# Shaping a minibinder for a TetR-like domain, swap by swap

The starting design is a helical minibinder of 75 residues, set against a TetR-like C-terminal domain-containing protein from Staphylococcus delphini. All structures and binding effects here are computed, not measured.

Target sequence: MARLNGLGLVWHLLYHVSLEISESVDNYAHSEAQRPFFYNMLTFMAENKKLFKNIMTTDTHVDIFGDLVKLVSRMMRDDAEQNEENNDPIIRQIREAEHPILMSDFYSSGLIEVLKRWLENDYQIDVEEMAATLEVIFKVESSENQ

Starting binder: NKLFDYIAEQFGIKDLPHYKYRDNPEVSKKLKAAGDDAANKLSKTDDKAEVSAIFADYKAKVDKIVEEAEAAEAQ

The predicted pose of the binder on its target:
């Protein structure tokens, strides 16, 4: 078996953390509280911001964010292809796009880059402001009709 | 875990100890303890040198757990 180094070590720890997150999210999903996905994810990351910063920033000499862009992009495309009931505006745009990969890469690159900079404290904004901004970006509704 | 399956297929990381030993309770318990310890320490520090030391310690623990598991399989 190959010994862990560099990128493999970072992914191994992220996998461990993701198991803890998945268990926590499952417990929350069985509660009566219903909150948007971005808000729940960002709240968990904010409650563990130092952990995520230390795992995912440049101090590890491993650029995990490029790998995350590719992962999220593929997940968006798969959801667009396999879940016709998902009417999220971004997923619909990917589904209907002439170039779905370009579209999903655009959205995933933007999301991952702003999350990275937020974790690095470049924006110095809290979870509520971050979530509100992401909601505007990913749930764009035209105000032209008002 | 749907997310991990996707990562494993996308990046070819099925050799990760957590995945390989997922059905071995003794090894999984040790790997979980190592991960919990690393995560707990990483959640408490702003010192870049300490982060590097925590990752080095995590690697050493995981490598030892894997070596012991491989030795047990050879018996």
């Amino acid at each position: 078996m190959a010994r862990l180094n560099g990128l493999g070590l970072v992914w191994h720890l992220l996998y461990h953390v993701s198991l803890e997150i998945s268990e926590s999210v499952d417990n929350y999903a069985h509660s009566e509280a219903q909150r948007p996905f971005f808000y729940n994810m960002l709240t968990f990351m904010a409650e563990n911001k130092k952990l995520f910063k230390n795992i995912m920033t440049t101090d590890t000499h491993v650029d995990i964010f490029g790998d995350l862009v590719k992962l999220v992009s593929r997940m968006m495309r798969d959801d667009a292809e396999q879940n016709e009931e998902n009417n999220d505006p971004i997923i619909r745009q990917i589904r209907e796009a002439e170039h779905p990969i370009l579209m999903s890469d655009f959205y995933s690159s933007g999301l991952i880059e702003v999350l990275k900079r937020w974790l690095e404290n470049d924006y110095q904004i809290d979870v509520e402001e971050m979530a509100a901004t992401l909601e505007v970006i990913f749930k764009v509704e035209s105000s032209e009709n008002q | 875990n749907k997310l991990f399956d996707y990562i494993a297929e996308q990046f070819g990381i099925k050799d990760l100890p957590h995945y390989k030993y997922r059905d071995n309770p003794e090894v999984s318990k040790k790997l979980k303890a190592a991960g919990d310890d690393a995560a707990n320490k990483l959640s408490k520090t702003d010192d870049k040198a300490e982060v590097s030391a925590i990752f080095a310690d995590y690697k050493a623990k995981v490598d030892k757990i894997v070596e012991e598991a491989e030795a047990a399989e050879a018996q």

The binder's first helix and the following loop lie against target Trp11, Tyr15, Leu71 and Met75. Its second helix meets target His12, its third reaches target His16, Leu51 and Asn54, and its fourth covers target Leu9, Leu13 and Ile55.

## Candidate 1

Binder Tyr6 rests on target Leu71, Arg74, Met75 and Asp78, hydrogen-bonding to the last, while binder Phe11 covers target Trp11, Asp67 and Leu71. Does swapping Tyr6 to Asp and Phe11 to Arg reduce the binder's hold?

Prediction: Yes, the hold is greatly reduced.

No reliable placement emerges for this candidate. Replacing aromatic rings with charges probably leaves a largely hydrophobic patch poorly covered.

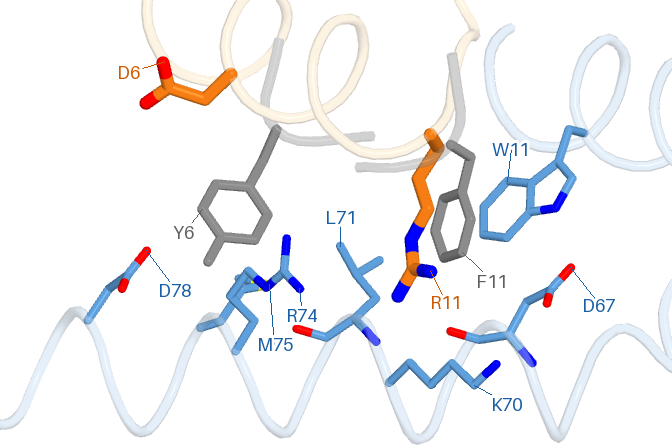
Tyr6 to Asp and Phe11 to Arg overlaid on the earlier pose, with old side chains gray, new ones orange, and target residues including Trp11, Leu71 and Asp78 blue. Throughout, dashed lines are the polar contacts of just the one model drawn; some don't hold up in repeat predictions, and the text doesn't count them.

## Candidate 2

Binder Lys20 touches target Met1, and binder Tyr58 lies on target Leu9 and Leu13 while hydrogen-bonding to His12. With Lys20 to Met and Tyr58 to Lys, how does binding compare with the best design so far?

Prediction: The candidate binds more weakly.

Met20 finds no lasting contact, Lys58 only grazes target Leu9, and the binder shifts. Losing a ring that both packs and hydrogen-bonds is a plausible cause.

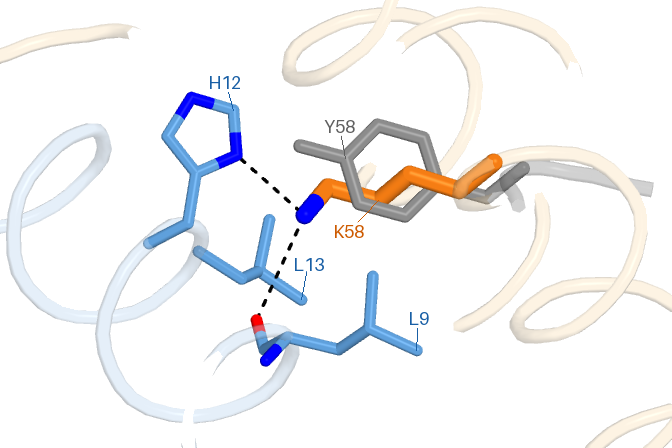
Tyr58 to Lys beside target Leu9, His12 and Leu13.

## Candidate 3

Binder Leu42 sits against target Leu51 and Asn54, with a backbone hydrogen bond to the latter; binder Glu67 brushes target Arg3. Is the binder worse after Leu42 to Ile and Glu67 to Leu?

Prediction: Yes, it binds far worse.

Its placement is too uncertain for contacts to explain why. Isoleucine branches nearer the backbone and may fit poorly, or Leu67 may leave a greasy group exposed.

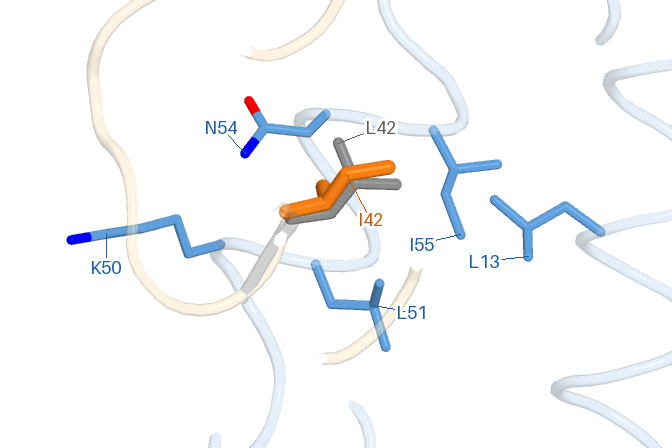
Leu42 to Ile overlaid on the earlier pose, near target Leu51 and Asn54.

## Candidate 4

Binder Phe4 leans on target Tyr15, and binder Lys32 just reaches target His16. Do Phe4 to Tyr and Lys32 to Arg affect binding?

Prediction: They seem to, and binding improves. Both swaps are carried forward.

The new residues touch the same partners as the old, and binder Tyr6 loses its hydrogen bond to target Asp78, so the contacts do not explain the gain.

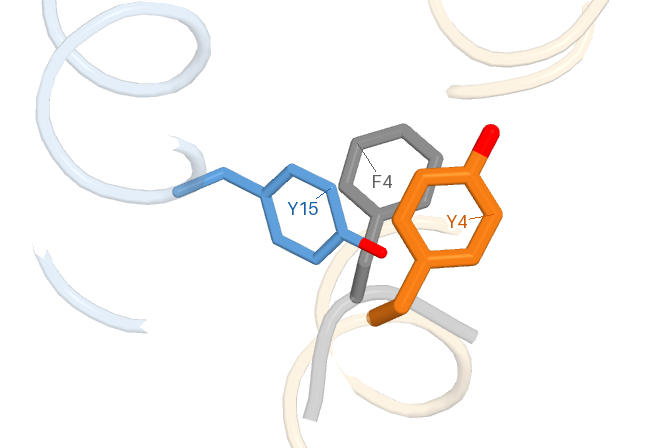
Phe4 to Tyr beside target Tyr15.

## Candidate 5

Binder Gln10 skims target Lys70 and Leu71, while binder His18 contacts target His12 and His16. Do Gln10 to Glu and His18 to Leu loosen the hold?

Prediction: No, the hold becomes firmer. Both swaps join the best design so far.

Glu10 forms a salt bridge with target Arg74. Leu18 nestles among target His12, Tyr15, His16 and Leu19, with a backbone hydrogen bond to His12, and binder Tyr6 regains its bond to target Asp78. Charge pairing, broader hydrophobic packing or both may be responsible.

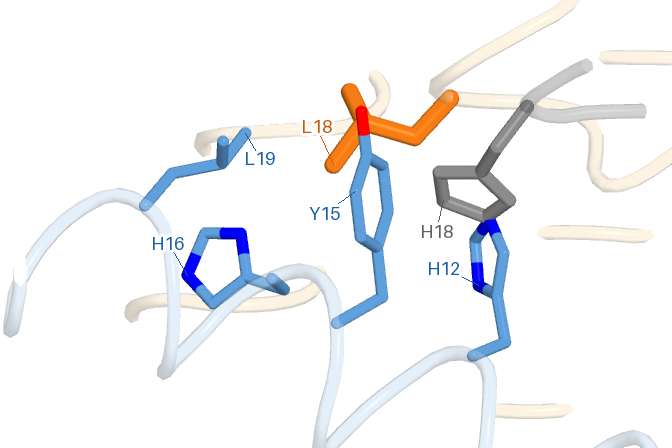
His18 to Leu among target His12, Tyr15, His16 and Leu19.

## Candidate 6

Binder Thr45 makes a backbone hydrogen bond to target Asn54; binder Glu70 pairs with target Arg3 and bonds to the backbone of Met1. How does a candidate with Thr45 to Leu and Glu70 to Tyr bind?

Prediction: It binds more weakly than the best design so far.

Leu45 keeps the backbone bond, but Tyr70 has no stable partner. The lost polar contacts at the target's N-terminus may account for the drop.

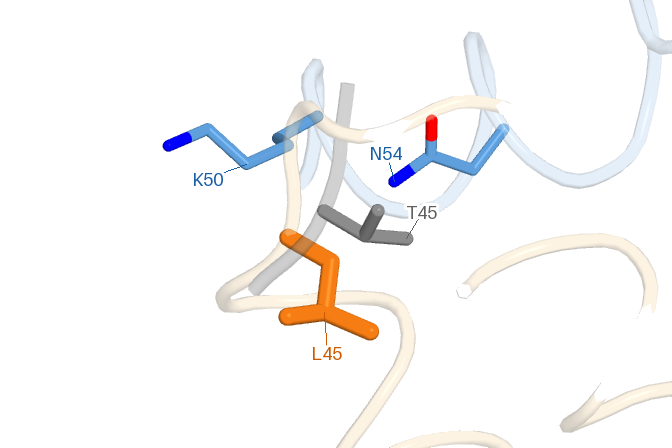
Thr45 to Leu near target Lys50 and Asn54.

## Candidate 7

Binder Ile7 rests on target Trp11, and binder Lys44 hardly reaches target Lys50. Is the binder worse after Ile7 to Val and Lys44 to Glu?

Prediction: No, it binds about the same. Neither swap is kept.

Val7 still meets target Trp11, and Glu44 remains marginal to target Lys50, apparently gaining little from its opposite charge.

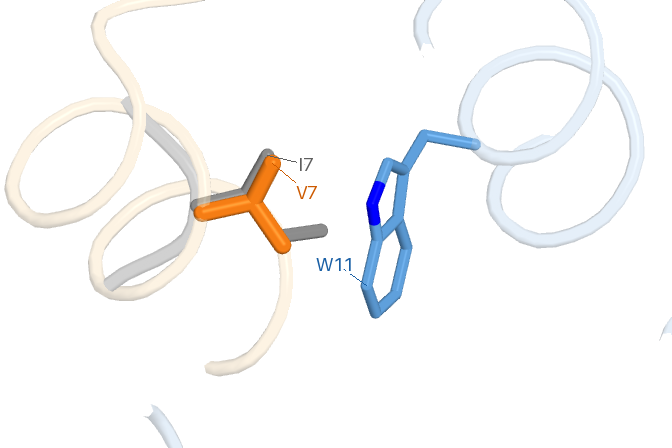
Ile7 to Val beside target Trp11.

## Candidate 8

Binder Leu16 lies against target His12 and Tyr15. Binder Asp36 hydrogen-bonds to target His16 through side chain and backbone, near the like charge of target Glu20. Do Leu16 to Asn and Asp36 to Asn affect binding?

Prediction: They seem to, and binding weakens.

Asn16 only brushes target Gly8 and His12, while Asn36 touches target Glu20 but loses the His16 bonds. These losses probably outweigh any relief from charge repulsion.

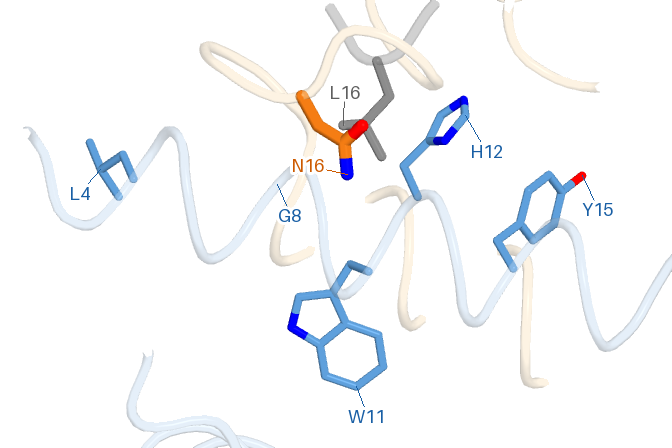
Leu16 to Asn near target Gly8, His12 and Tyr15.

## Candidate 9

Binder Leu16 contacts target His12 and Tyr15, and binder Glu67 grazes target Arg3. Do Leu16 to Phe and Glu67 to Lys reduce the hold?

Prediction: No, the hold is essentially unaffected. The best design so far stands.

Phe16 adds contact with target Trp11, and Lys67 stays peripheral. Binder Val62 loses touch with target His12, which may offset the added packing.

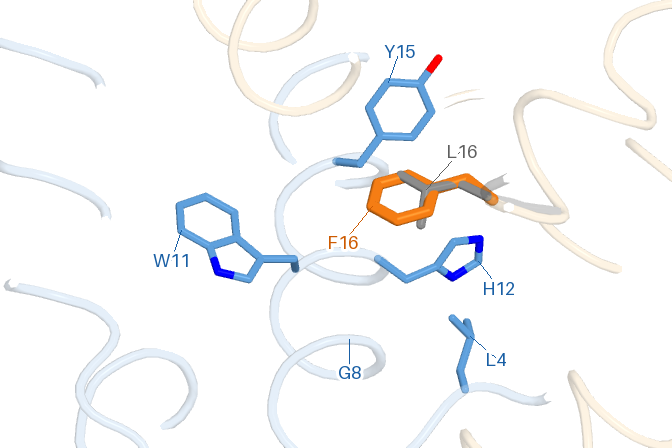
Leu16 to Phe near target Trp11, His12 and Tyr15.

## Candidate 10

Binder Lys48 only skims target Asp59, while binder Leu16 rests on target His12 and Tyr15. With Leu16 to Phe and Lys48 to Gln, how does binding compare with the best design so far?

Prediction: It is about equal, and neither swap is kept.

Phe16 again adds target Trp11, and Gln48 lightly touches target Asn54 and Thr58. Position 16 appears to tolerate a larger hydrophobic group without clear benefit.

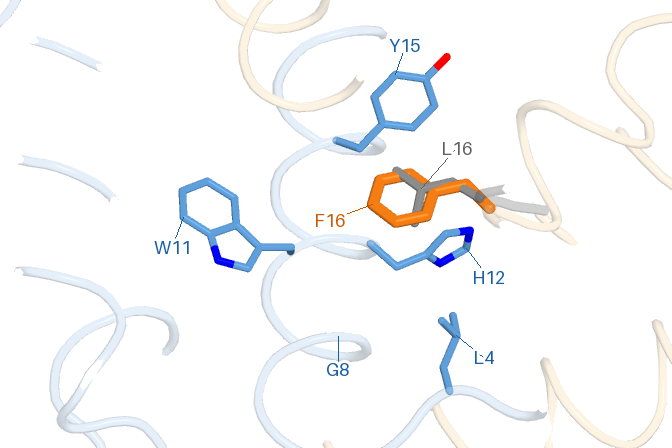
Leu16 to Phe among target Leu4, Gly8, Trp11, His12 and Tyr15.

## Candidate 11

Binder Phe11 now contacts target Trp11 and Asp67, and binder Asp63 lies against target Arg3. Is the binder worse after Phe11 to Met and Asp63 to Tyr?

Prediction: No, it binds better. Both swaps are carried forward.

Met11 keeps the old partners and also reaches target Leu71, perhaps because it is flexible. Tyr63 rests on target Leu4 and hydrogen-bonds to the backbone of Ala2 and Leu4. Either swap could supply the gain.

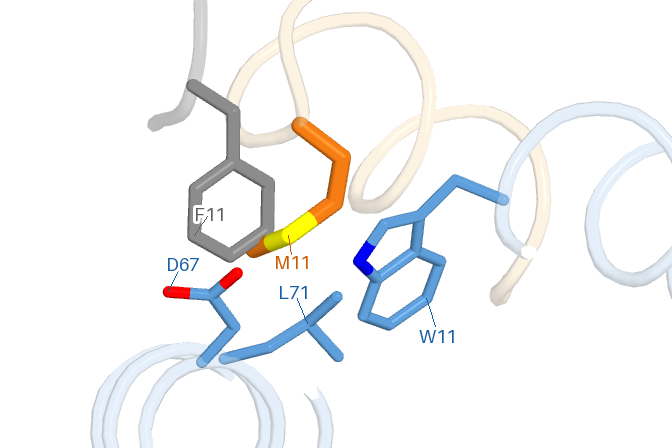
Phe11 to Met among target Trp11, Asp67 and Leu71.

## Candidate 12

Binder Ile13 touches target Trp11 and Tyr15, and binder Phe55 covers target Leu9, Leu13 and Ile55. Do Ile13 to Met and Phe55 to Lys affect binding?

Prediction: They seem to, and binding weakens sharply.

Met13 retains only target Trp11. Lys55 lies along target Leu9 and Leu13 and bonds to the backbone of Asn54, Ile55 and Thr57. Those bonds may not repay the cost of putting a charge among hydrophobic residues.

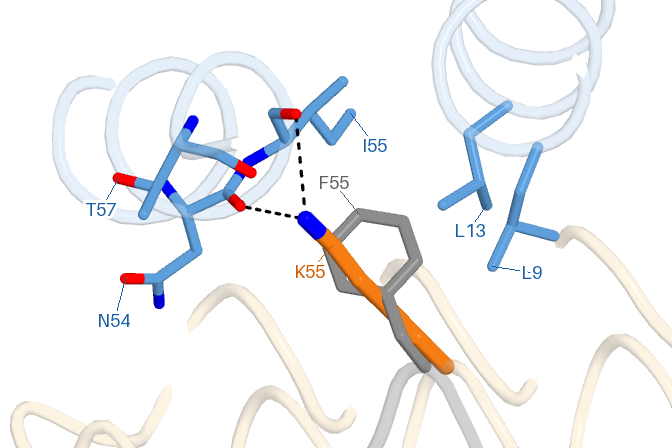
Phe55 to Lys near target Leu9, Leu13, Asn54, Ile55 and Thr57.

## Candidate 13

Binder Tyr63 engages target Ala2 and Leu4, while binder Phe55 sits on target Leu9, Leu13 and Ile55. Do Phe55 to Lys and Tyr63 to Asn reduce the hold?

Prediction: Yes, the hold is reduced.

Lys55 bonds to the target backbone at Asn54 and Ile55 but leaves Leu13, and Asn63 has no consistent contact. Losing either ring could contribute; the contacts do not explain why this drop is milder than the previous one.

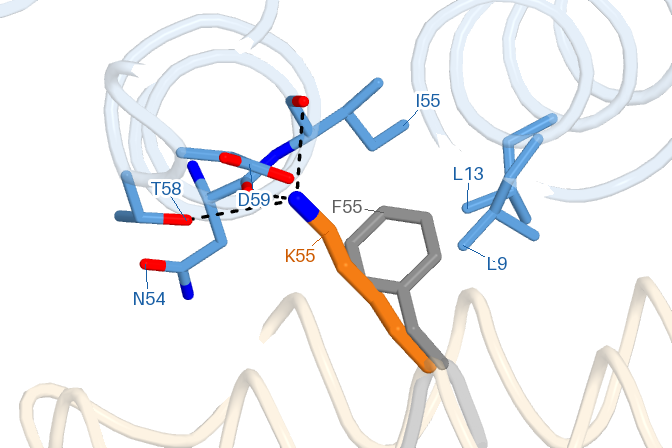
Phe55 to Lys near target Leu9, Leu13, Asn54 and Ile55.

## Candidate 14

Binder Leu18 fits among target His12, Tyr15, His16 and Leu19, and binder Phe55 against target Leu9, Leu13 and Ile55. How does a candidate with Leu18 to Met and Phe55 to Lys bind?

Prediction: It binds far more weakly than the best design so far.

Met18 loses target Leu19, and binder Tyr4 loses target Ser18, Leu19 and Ser22. Lys55 keeps the ring's neighbors and adds bonds to the target backbone, but probably suits that nonpolar surface poorly.

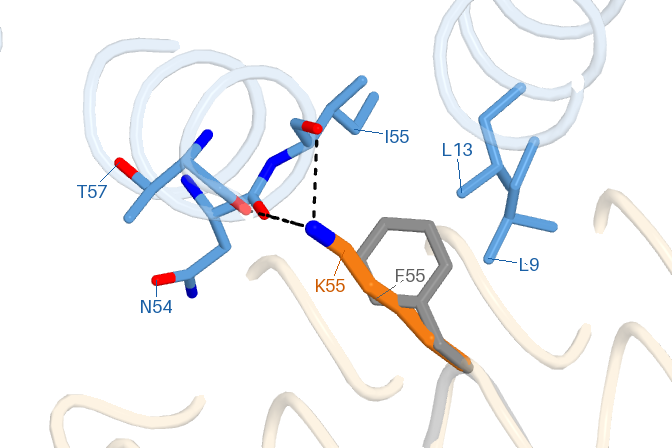
Phe55 to Lys beside target Leu9, Leu13 and Ile55.

## Candidate 15

Binder Asp36 bonds to target His16 near Glu20, and binder Phe55 covers target Leu9, Leu13 and Ile55. Is the binder worse after Asp36 to Ser and Phe55 to Lys?

Prediction: Yes, it binds far worse.

Ser36 keeps the backbone bond to target His16 and trades the side-chain bond for one to Glu20. Lys55 again bonds to the target backbone. Its recurrence in weaker candidates with different accompanying swaps implicates it, although it is never tested alone.

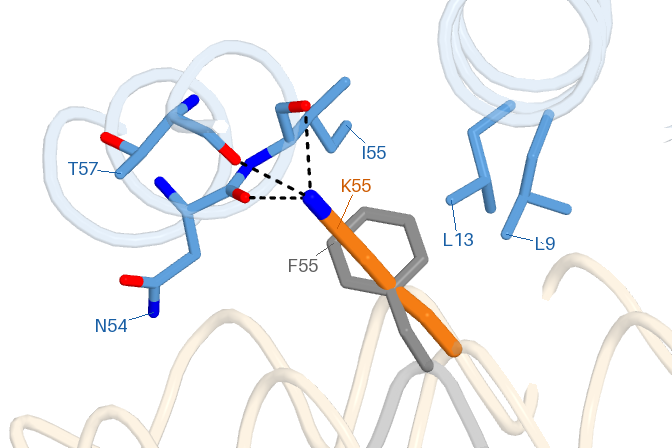
Phe55 to Lys among target Leu9, Leu13, Ile55 and Thr57.

## Candidate 16

Binder Met11 touches target Trp11, Asp67 and Leu71. Binder Arg32 now lies on target Leu19 and forms salt bridges with Glu20 and Glu23. Do Met11 to Tyr and Arg32 to Glu affect binding?

Prediction: They seem to, and binding weakens greatly.

Tyr11 meets target Leu7 and Trp11 but leaves Asp67 and Leu71. Glu32 touches target His16, with the salt bridges gone. Reversing a charge beside an acidic patch likely hurts, and the bulkier Tyr11 may too.

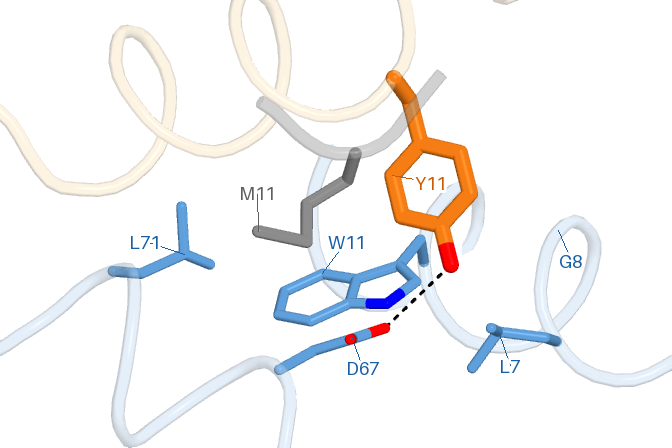
Met11 to Tyr near target Leu7, Trp11, Asp67 and Leu71.

## Candidate 17

Binder Ile7 now contacts target Trp11 and Tyr15, while binder Asp15 brushes target Ala2. Do Ile7 to Val and Asp15 to Gln reduce the hold?

Prediction: Yes, the hold is much reduced.

Val7 meets target Leu71 instead, Gln15 grazes target Arg3, and binder Leu3, Tyr6 and Leu16 lose some packing. Since valine is tolerated in candidate 7, the cause may be its changed surroundings or the loss of Asp15 from the loop.

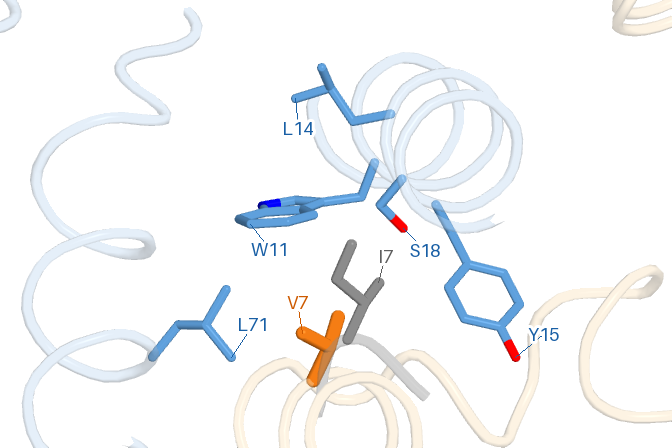
Ile7 to Val near target Trp11, Tyr15 and Leu71.

## Candidate 18

Binder Asn1 hydrogen-bonds to target Gln82; binder Tyr6 spans target Leu71, Arg74, Met75 and Asp78, bonding to the last. How does a candidate with Asn1 to Tyr and Tyr6 to Val bind?

Prediction: It binds far more weakly than the best design so far.

Tyr1 finds no settled partner, and Val6 keeps only target Met75. Valine cannot make tyrosine's hydrogen bond and is probably too short to cover this surface.

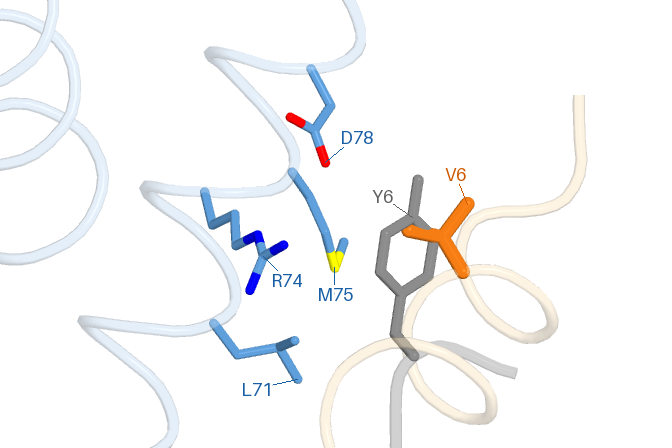
Tyr6 to Val near target Leu71, Arg74, Met75 and Asp78.

## What the predictions favor

Candidate 11 is the best design overall, predicted to bind far better than the start, with a confidently modelled interface. It carries Phe4 to Tyr, Gln10 to Glu, Phe11 to Met, His18 to Leu, Lys32 to Arg and Asp63 to Tyr.

Final binder: NKLYDYIAEEMGIKDLPLYKYRDNPEVSKKLRAAGDDAANKLSKTDDKAEVSAIFADYKAKVYKIVEEAEAAEAQ

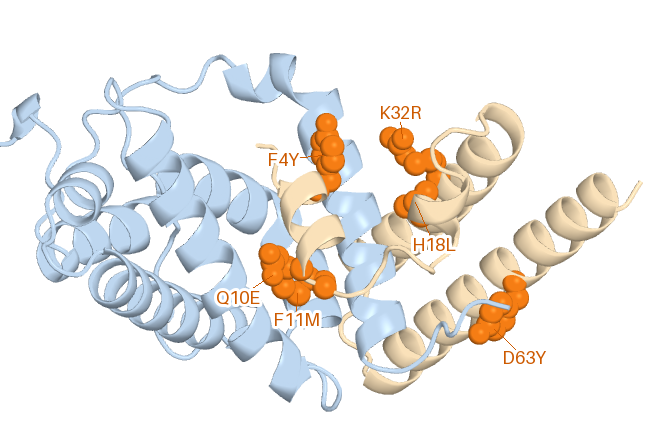
The final complex, with the target pale blue, the binder pale orange and side chains that differ from the start as orange spheres.

Because the swaps come in pairs, each position's role is an inference. The predictions favor broad hydrophobic coverage: binder Phe55 and Tyr58 over target Leu9 and Leu13, binder Tyr6 across target Leu71 and Met75, binder Tyr4 and Leu18 around target Tyr15, and binder Ile7 and Met11 against target Trp11. Binder Leu42 suits target Leu51, and binder position 16 accepts leucine or phenylalanine.

Around that core, they favor matched polar partners: binder Glu10 with target Arg74, binder Arg32 with target Glu20 and Glu23, binder Asp36 with target His16, and binder Tyr63 with the target's N-terminal backbone.

In the binder, they disfavor charges at positions 6, 11, 55 and 58, a small residue at 6, a polar one at 16 and an acid at 32. New hydrogen bonds appear to be a poor trade for an aromatic ring seated on this target's hydrophobic surface.